# Minibinder edits against a Bacteroidales DUF4783 domain-containing protein

The binder covers a surface made mostly of β-strands on a DUF4783 domain-containing protein from Bacteroidales. Aromatic and aliphatic side chains lie among charged and polar ones here, and the 84-residue minibinder meets them with its helices 3 and 5.

Target sequence, possibly a single domain of the protein: MYNFLKITCLLLPLLVCGRLSAQSQNPERLDVFTPISKYIVSGDAECLSAWFDENLDLSVIAQEGNASRNQAKRIIKAFFSSYTPRDFTITHTAEKANMKYALGNLSAGGENFTVTIFITTKGDGYKIQQFKIEKM

Starting binder: MLEELEEMHRRLVALEQRPAVRSNAELRRWLKRLFRDLRKLIYDPDGNPRDVEEAAKDPFYRRRAELPLAELEFFEEAVREAEQ

Structure prediction before any mutation:
């Protein structure tokens, strides 16, 4: 009786720890970059800008600074018009606390760019706080 | 805030000498971007030094500074992984 109860107690904590660890590395954390990548490669400034915070740190080649969502949309739309996206590949992701980070390579208009994306949680959603497109 | 940016500079200089950074062009480009981001926090667009402690009273500047500081930690992790 006593040994049987000890075995049951030991197995339960191990199963819970295993399941929690697997859930903490759930692909859902990478899912925010899936739709964002789709909008980047398709050149969809409208849908991409829905992910922007009300104001963000924007850098597109030589244009940089604090931008409202609408200002950022117009700048990104102009970039996609000048540099038609061909391919976008995320090369690195990371996260800590309430922050998600991605680094990617964009081929557009015959040029190669590095894209940096910082996302934070705000309320019940994710918002882009920094979006940078810089020549490689 | 000035102390944090000075520490970032020291860490970037040290990372420049790491074997993975010296042998990997992608990591070198990433390091160069971090140096450039740090310079923008220290100097204004005209090249004049900012008063960093005064600038840090602006919430937008603080958020802008916190992003490269977080990215430095991610870069250090990437360098360590590349050297395993």
């Amino acid at each position: 009786m006593y040994n049987f109860l000890k075995i049951t107690c030991l197995l339960l904590p191990l199963l819970v720890c295993g399941r929690l660890s697997a859930q903490s590395q759930n692909p859902e954390r990478l899912d925010v970059f899936t739709p964002i990548s789709k909008y980047i490669v398709s050149g969809d400034a409208e849908c991409l800008s829905a992910w922007f915070d009300e104001n963000l740190d924007l850098s597109v080649i030589a244009q940089e600074g604090n931008a409202s969502r609408n200002q950022a949309k117009r700048i990104i739309k102009a970039f996609f018009s000048s540099y038609t996206p061909r391919d976008f590949t995320i090369t690195h992701t990371a996260e800590k606390a309430n922050m998600k980070y991605a680094l990617g390579n964009l081929s557009a208009g015959g040029e190669n760019f590095t894209v940096t994306i910082f996302i934070t949680t705000k309320g019940d959603g994710y918002k882009i706080q920094q979006f940078k497109i810089e020549k490689m | 805030m000035l102390e944090e940016l000075e520490e970032m500079h020291r860490r970037l200089v040290a990372l420049e000498q790491r074997p993975a950074v010296r042998s990997n062009a992608e990591l070198r480009r990433w390091l160069k971007r971090l140096f450039r981001d740090l310079r923008k926090l220290i100097y204004d667009p005209d090249g004049n030094p900012r008063d960093v402690e005064e600038a840090a009273k602006d919430p937008f500047y603080r958020r802008r500074a916190e992003l490269p500081l977080a990215e430095l930690e991610f870069f250090e992790e990437a360098v360590r992984e590349a050297e395993q």

All structures are computed, and each change in binding is a model's prediction rather than a measurement. Every edit is made to the working design, the best binder up to that point.

## 1. A25P

Proline replaces the binder's A25, a helix 3 residue with no consistent target contact. The edit is computed to be favorable and enters the working design. P25 also stays clear of the target, so contacts do not explain the gain. Proline restricts the backbone and may help set the position of the helix.

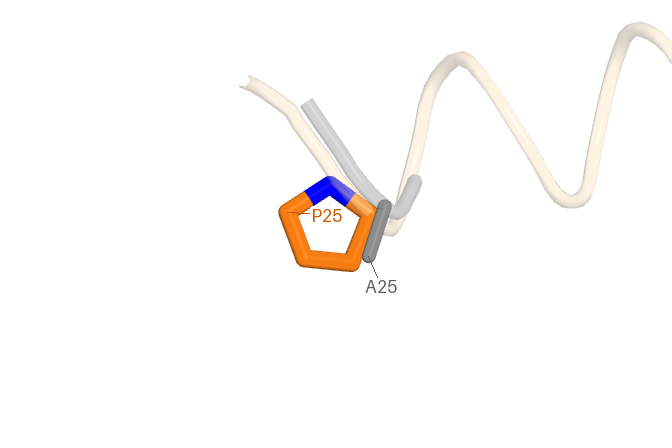
The A25P site, with the old side chain in gray and the new one in orange; target residues, blue in close-ups, are too distant to appear here. The close-ups each come from a single predicted structure, whose polar contacts are dashed; only those that persist from model to model count as bonds in the text.

## 2. F74V

F74 on helix 5 rests against target residues A94, E95, K96, Y101 and F118. Changing it to valine brings a large predicted loss, and F74 stays. V74 reaches only A94 and Y101. Elsewhere, binder residues R29, F60 and A70 lose their contacts with target M136, G65 and M99, respectively. The small, branched side chain probably cannot fill the space the ring occupies, loosening the wider interface.

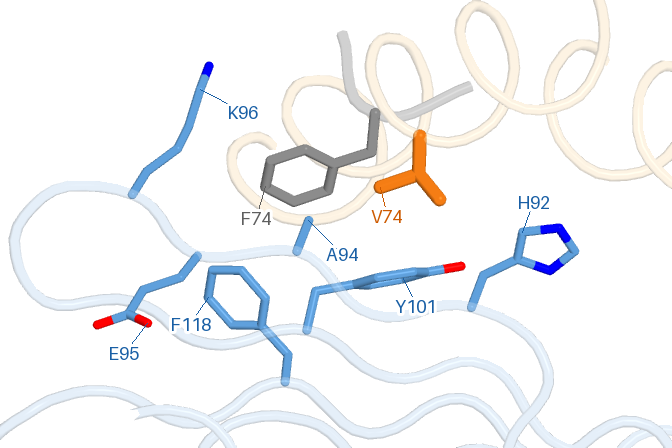
F74V among target residues H92, A94, E95, K96, Y101 and F118.

## 3. K40H

This design puts histidine in place of K40, which forms a salt bridge from helix 3 to target E64. It ranks lower and is set aside. H40 hydrogen-bonds to E64, but histidine is shorter and mostly uncharged at neutral pH, so it likely supplies less attraction than lysine.

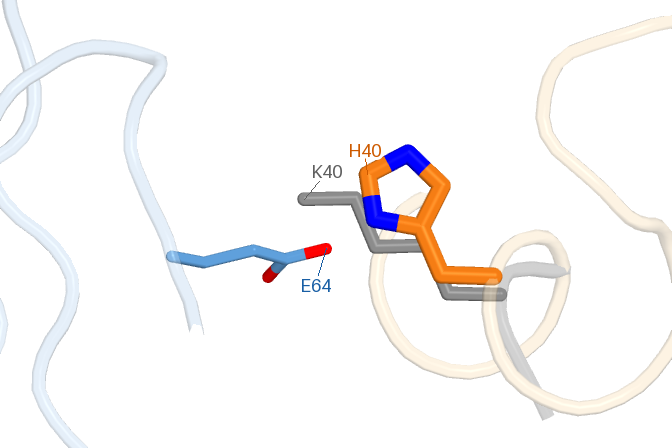
K40H beside target E64.

## 4. K40M

The same lysine, paired with target E64, now becomes methionine. The predicted loss is large, and the working design keeps K40. Methionine is long and flexible like lysine, yet it only grazes E64. Together with the histidine result, this suggests that the carboxylate is best served by a positive charge, less well by a hydrogen bond, and poorly by a nonpolar neighbor.

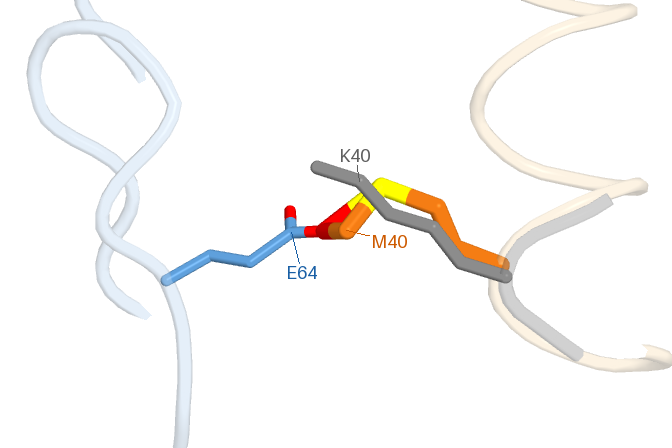
K40M beside target E64.

## 5. R64M

Methionine replaces R64 on helix 5. This arginine forms a salt bridge with target D57 in the starting model, though it only brushes D57 in the working design. The edit is computed to be strongly unfavorable and is dropped.

M64 makes similarly faint contact with D57. Binder F60 loses its contact with target G65, and binder D37 is no longer near target E134. These changes do not readily explain so large a loss, although longer-range attraction between arginine and D57 may matter.

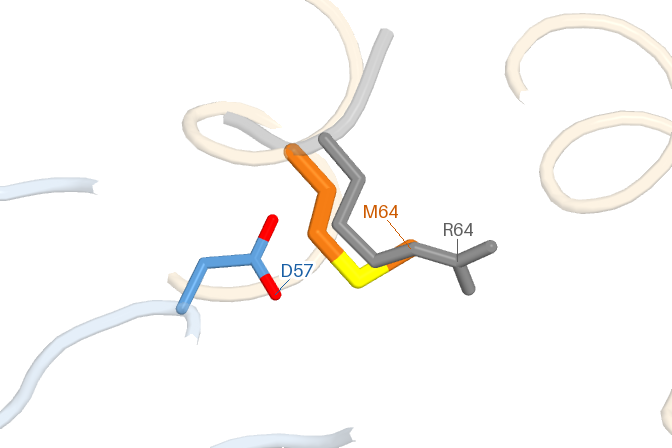
R64M next to target D57.

## 6. E71D

E71 on helix 5 hydrogen-bonds to target Y101 and lies against both that ring and target F118. With aspartate here, the design ranks far lower, so E71 remains. The model cannot place this binder reliably, which leaves its new contacts unknown. Aspartate keeps the charge but is one methylene shorter, suggesting that glutamate's reach is needed to engage the aromatic patch.

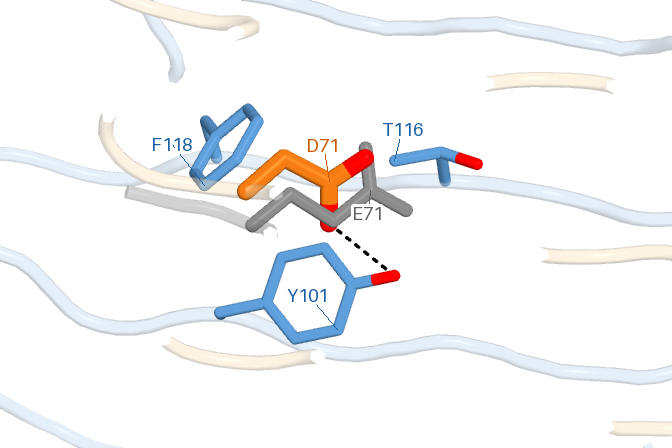
E71D with target Y101, T116 and F118.

## 7. E73Q

The binder's E73, salt-bridged to target K96, is changed to glutamine. Predicted binding is essentially unchanged, and the edit is not adopted. Q73 hydrogen-bonds to K96, so a neutral polar partner of similar length appears sufficient for this lysine.

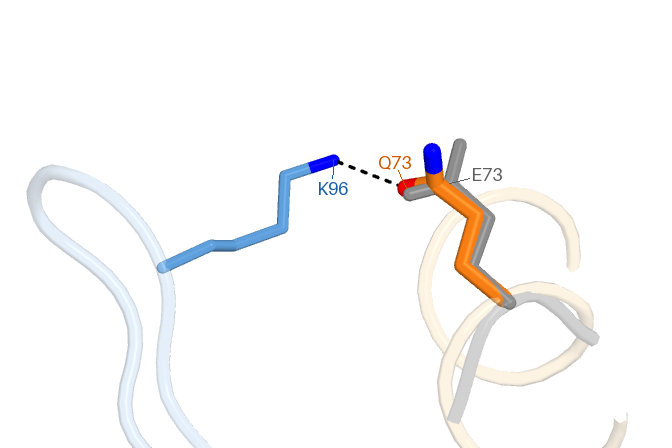
E73Q beside target K96.

## 8. L67F

L67 on helix 5, which sits against target F118 and Q130, becomes phenylalanine. The result is a large predicted gain, and L67F joins A25P in the working design. F67 keeps the leucine's contacts and extends to target Q129, while binder R64 settles against target D57. The larger, flat ring probably covers this part of the sheet more fully and suits the neighboring aromatic F118.

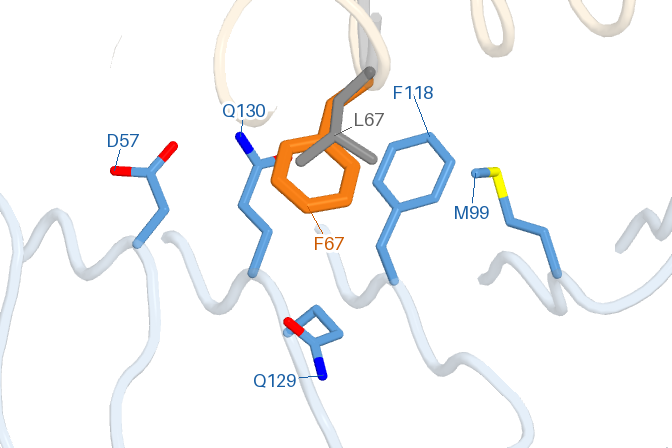
L67F among target residues D57, M99, F118, Q129 and Q130.

## 9. F60Y

This edit adds a hydroxyl to the binder's F60, whose ring lies over target D57, G65 and N66. The design ranks about level with the working design, which keeps F60. Y60 still rests on N66 and hydrogen-bonds to its backbone, but gives up D57 and G65, and binder R64 also loses its packing against D57. The new bond may roughly offset the lost packing.

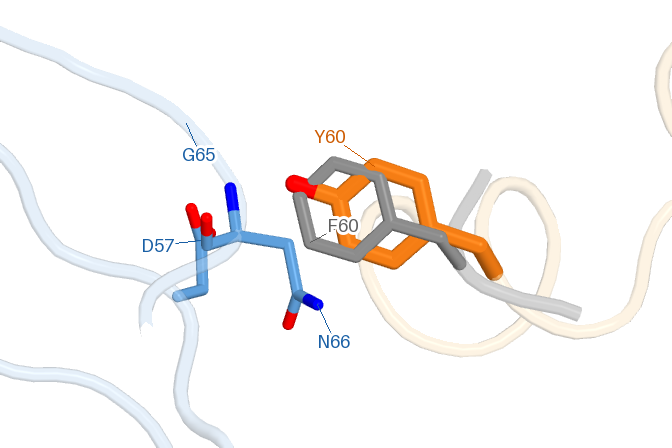
F60Y with target D57, G65 and N66.

## 10. F74Y

Tyrosine replaces the binder's F74, in contact with target A94, E95, K96, Y101 and F118. This is computed to be unfavorable and is not carried forward. Y74 retains A94, Y101 and F118 but loses E95 and K96. Since valine also ranks lower, the site seems to want a full ring while accommodating an added hydroxyl poorly.

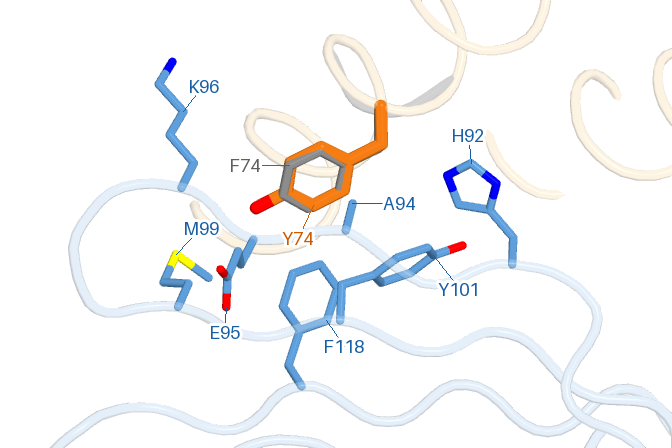
F74Y among target residues H92, A94, E95, K96, M99, Y101 and F118.

## 11. D37Y

D37 on helix 3 forms a salt bridge with target K132 but also sits near the like-charged target E134. Substituting tyrosine makes no appreciable difference to the prediction, and D37 stays. Y37 lies against K132 and E134 and hydrogen-bonds to the latter, while binder K40 adds packing against target E64. These contacts, with the relief of charge repulsion, plausibly balance the missing salt bridge.

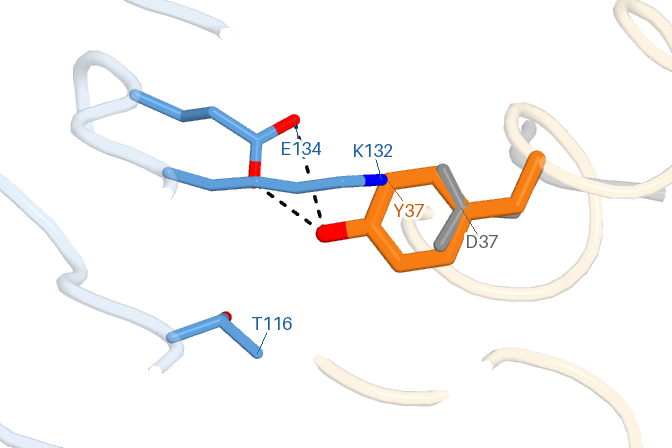
D37Y near target T116, K132 and E134.

## 12. D37I

Isoleucine takes the place of the same aspartate, paired with target K132 and close to target E134. A predicted loss follows, and the edit is discarded. I37 makes only glancing contact with K132. Like tyrosine it removes both the repulsion and the salt bridge, but it apparently offers too little in exchange.

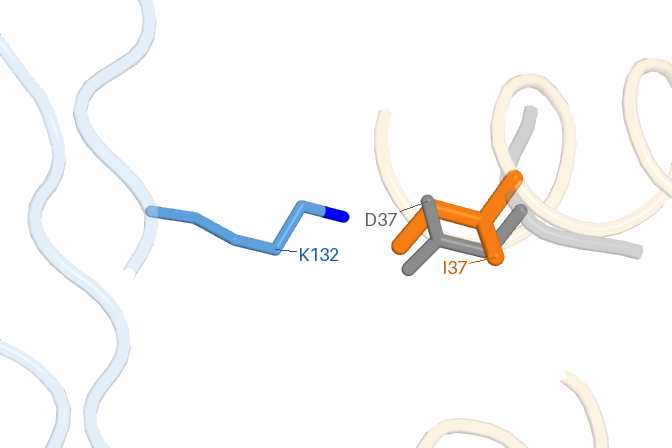
D37I beside target K132.

## 13. A20S

A20 on binder helix 2 has no lasting contact with the target and is changed to serine. The edit is computed to be neutral and is left out. S20 does not engage the target either, consistent with a small change away from the interface.

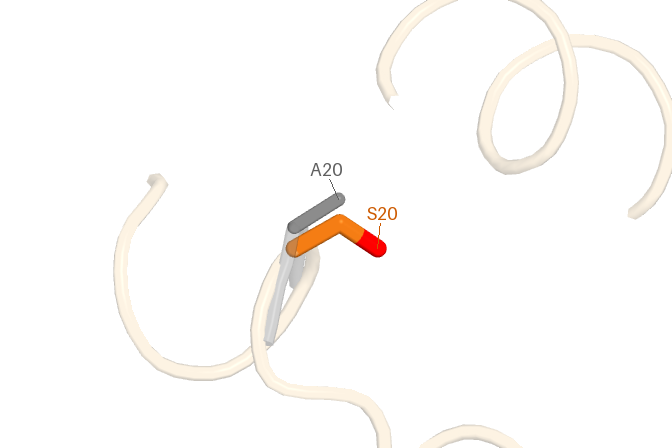
The A20S site, with no target residue near enough to show.

## 14. E66R

Arginine reverses the charge of E66, a helix 5 residue without a regular partner on the target. The ranking hardly moves, so E66 is retained. R66 just skims target M99, and binder R63 loses its hydrogen bond to target Q129. The sign of the charge at position 66 seems to matter little.

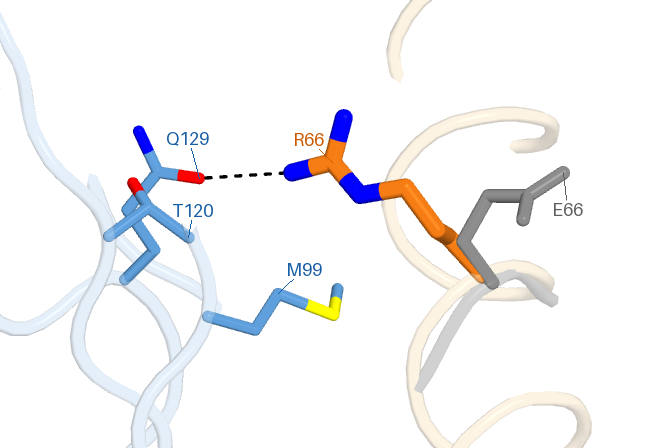
E66R with target M99, T120 and Q129.

## 15. F67T

The binder's F67, lying against target F118, Q129 and Q130, becomes threonine. This design ranks lower, and F67 stays. T67 still touches F118 and Q130 and adds a hydrogen bond to Q130. However, it no longer reaches Q129, and the hydrogen bond from binder R63 to Q129 disappears. Both threonine and leucine trail phenylalanine, which suggests that broad coverage counts for more here than an added polar contact.

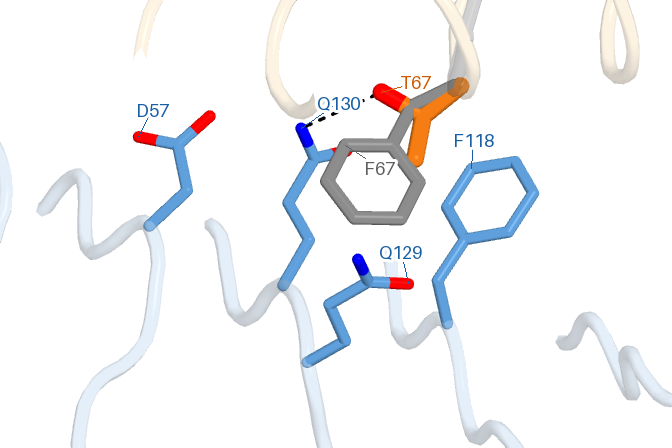
F67T among target residues D57, F118, Q129 and Q130.

## 16. R33K

Lysine replaces R33, which leans from helix 3 onto target L103 and T114. There is no clear predicted gain or loss, and the working design keeps R33. The binder shifts on the target: K33 contacts L103 and T116, hydrogen-bonds to T116 and approaches the like-charged target K132, while binder K40 gains packing against target E64. The new contacts may compensate for the repulsion and the loss of T114.

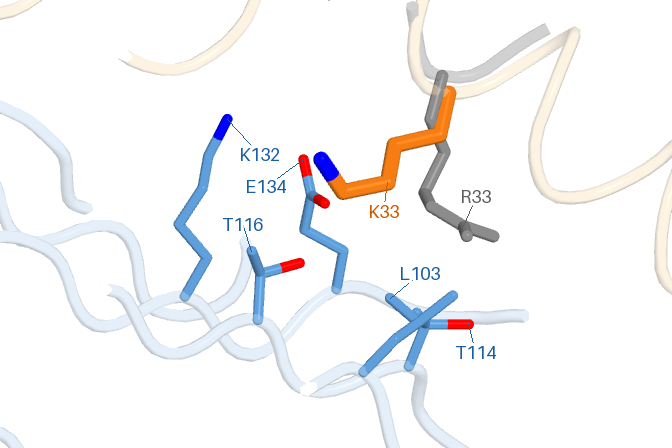
R33K with target L103, T114, T116, K132 and E134.

## The final design

The best design carries A25P and L67F. It ranks far higher than the starting binder, and its interface is predicted with confidence.

Final binder: MLEELEEMHRRLVALEQRPAVRSNPELRRWLKRLFRDLRKLIYDPDGNPRDVEEAAKDPFYRRRAEFPLAELEFFEEAVREAEQ

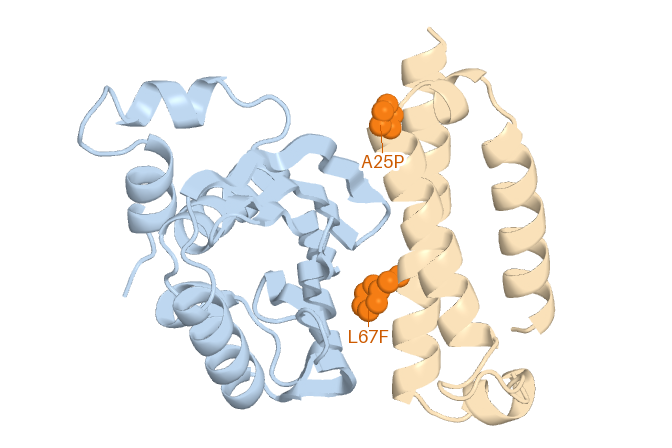
The final complex, with the target in pale blue, the binder in pale orange and the side chains changed by A25P and L67F as orange spheres.

## What this target wants from a binder

The predictions favor a helix 5 that covers the target's Y101 and F118 region with phenylalanines at binder positions 67 and 74 and a glutamate at 71, long enough to hydrogen-bond to Y101. They also favor positive side chains facing the target's acids, with K40 opposite target E64 and R64 near target D57. Proline at 25 is favored without touching the target. Binder W30, against target H92, Y101 and L103, and binder R36, paired with target E134, also belong to the modelled interface, but their preferences are untested.

Other binder positions allow substitutes that still engage the target, namely lysine at 33, tyrosine at 37 or 60, and glutamine at 73, though none gives a predicted gain. The predictions argue against smaller side chains at 67, 71 or 74, an added hydroxyl at 74, removing the positive charge at 40 or 64, and isoleucine at 37.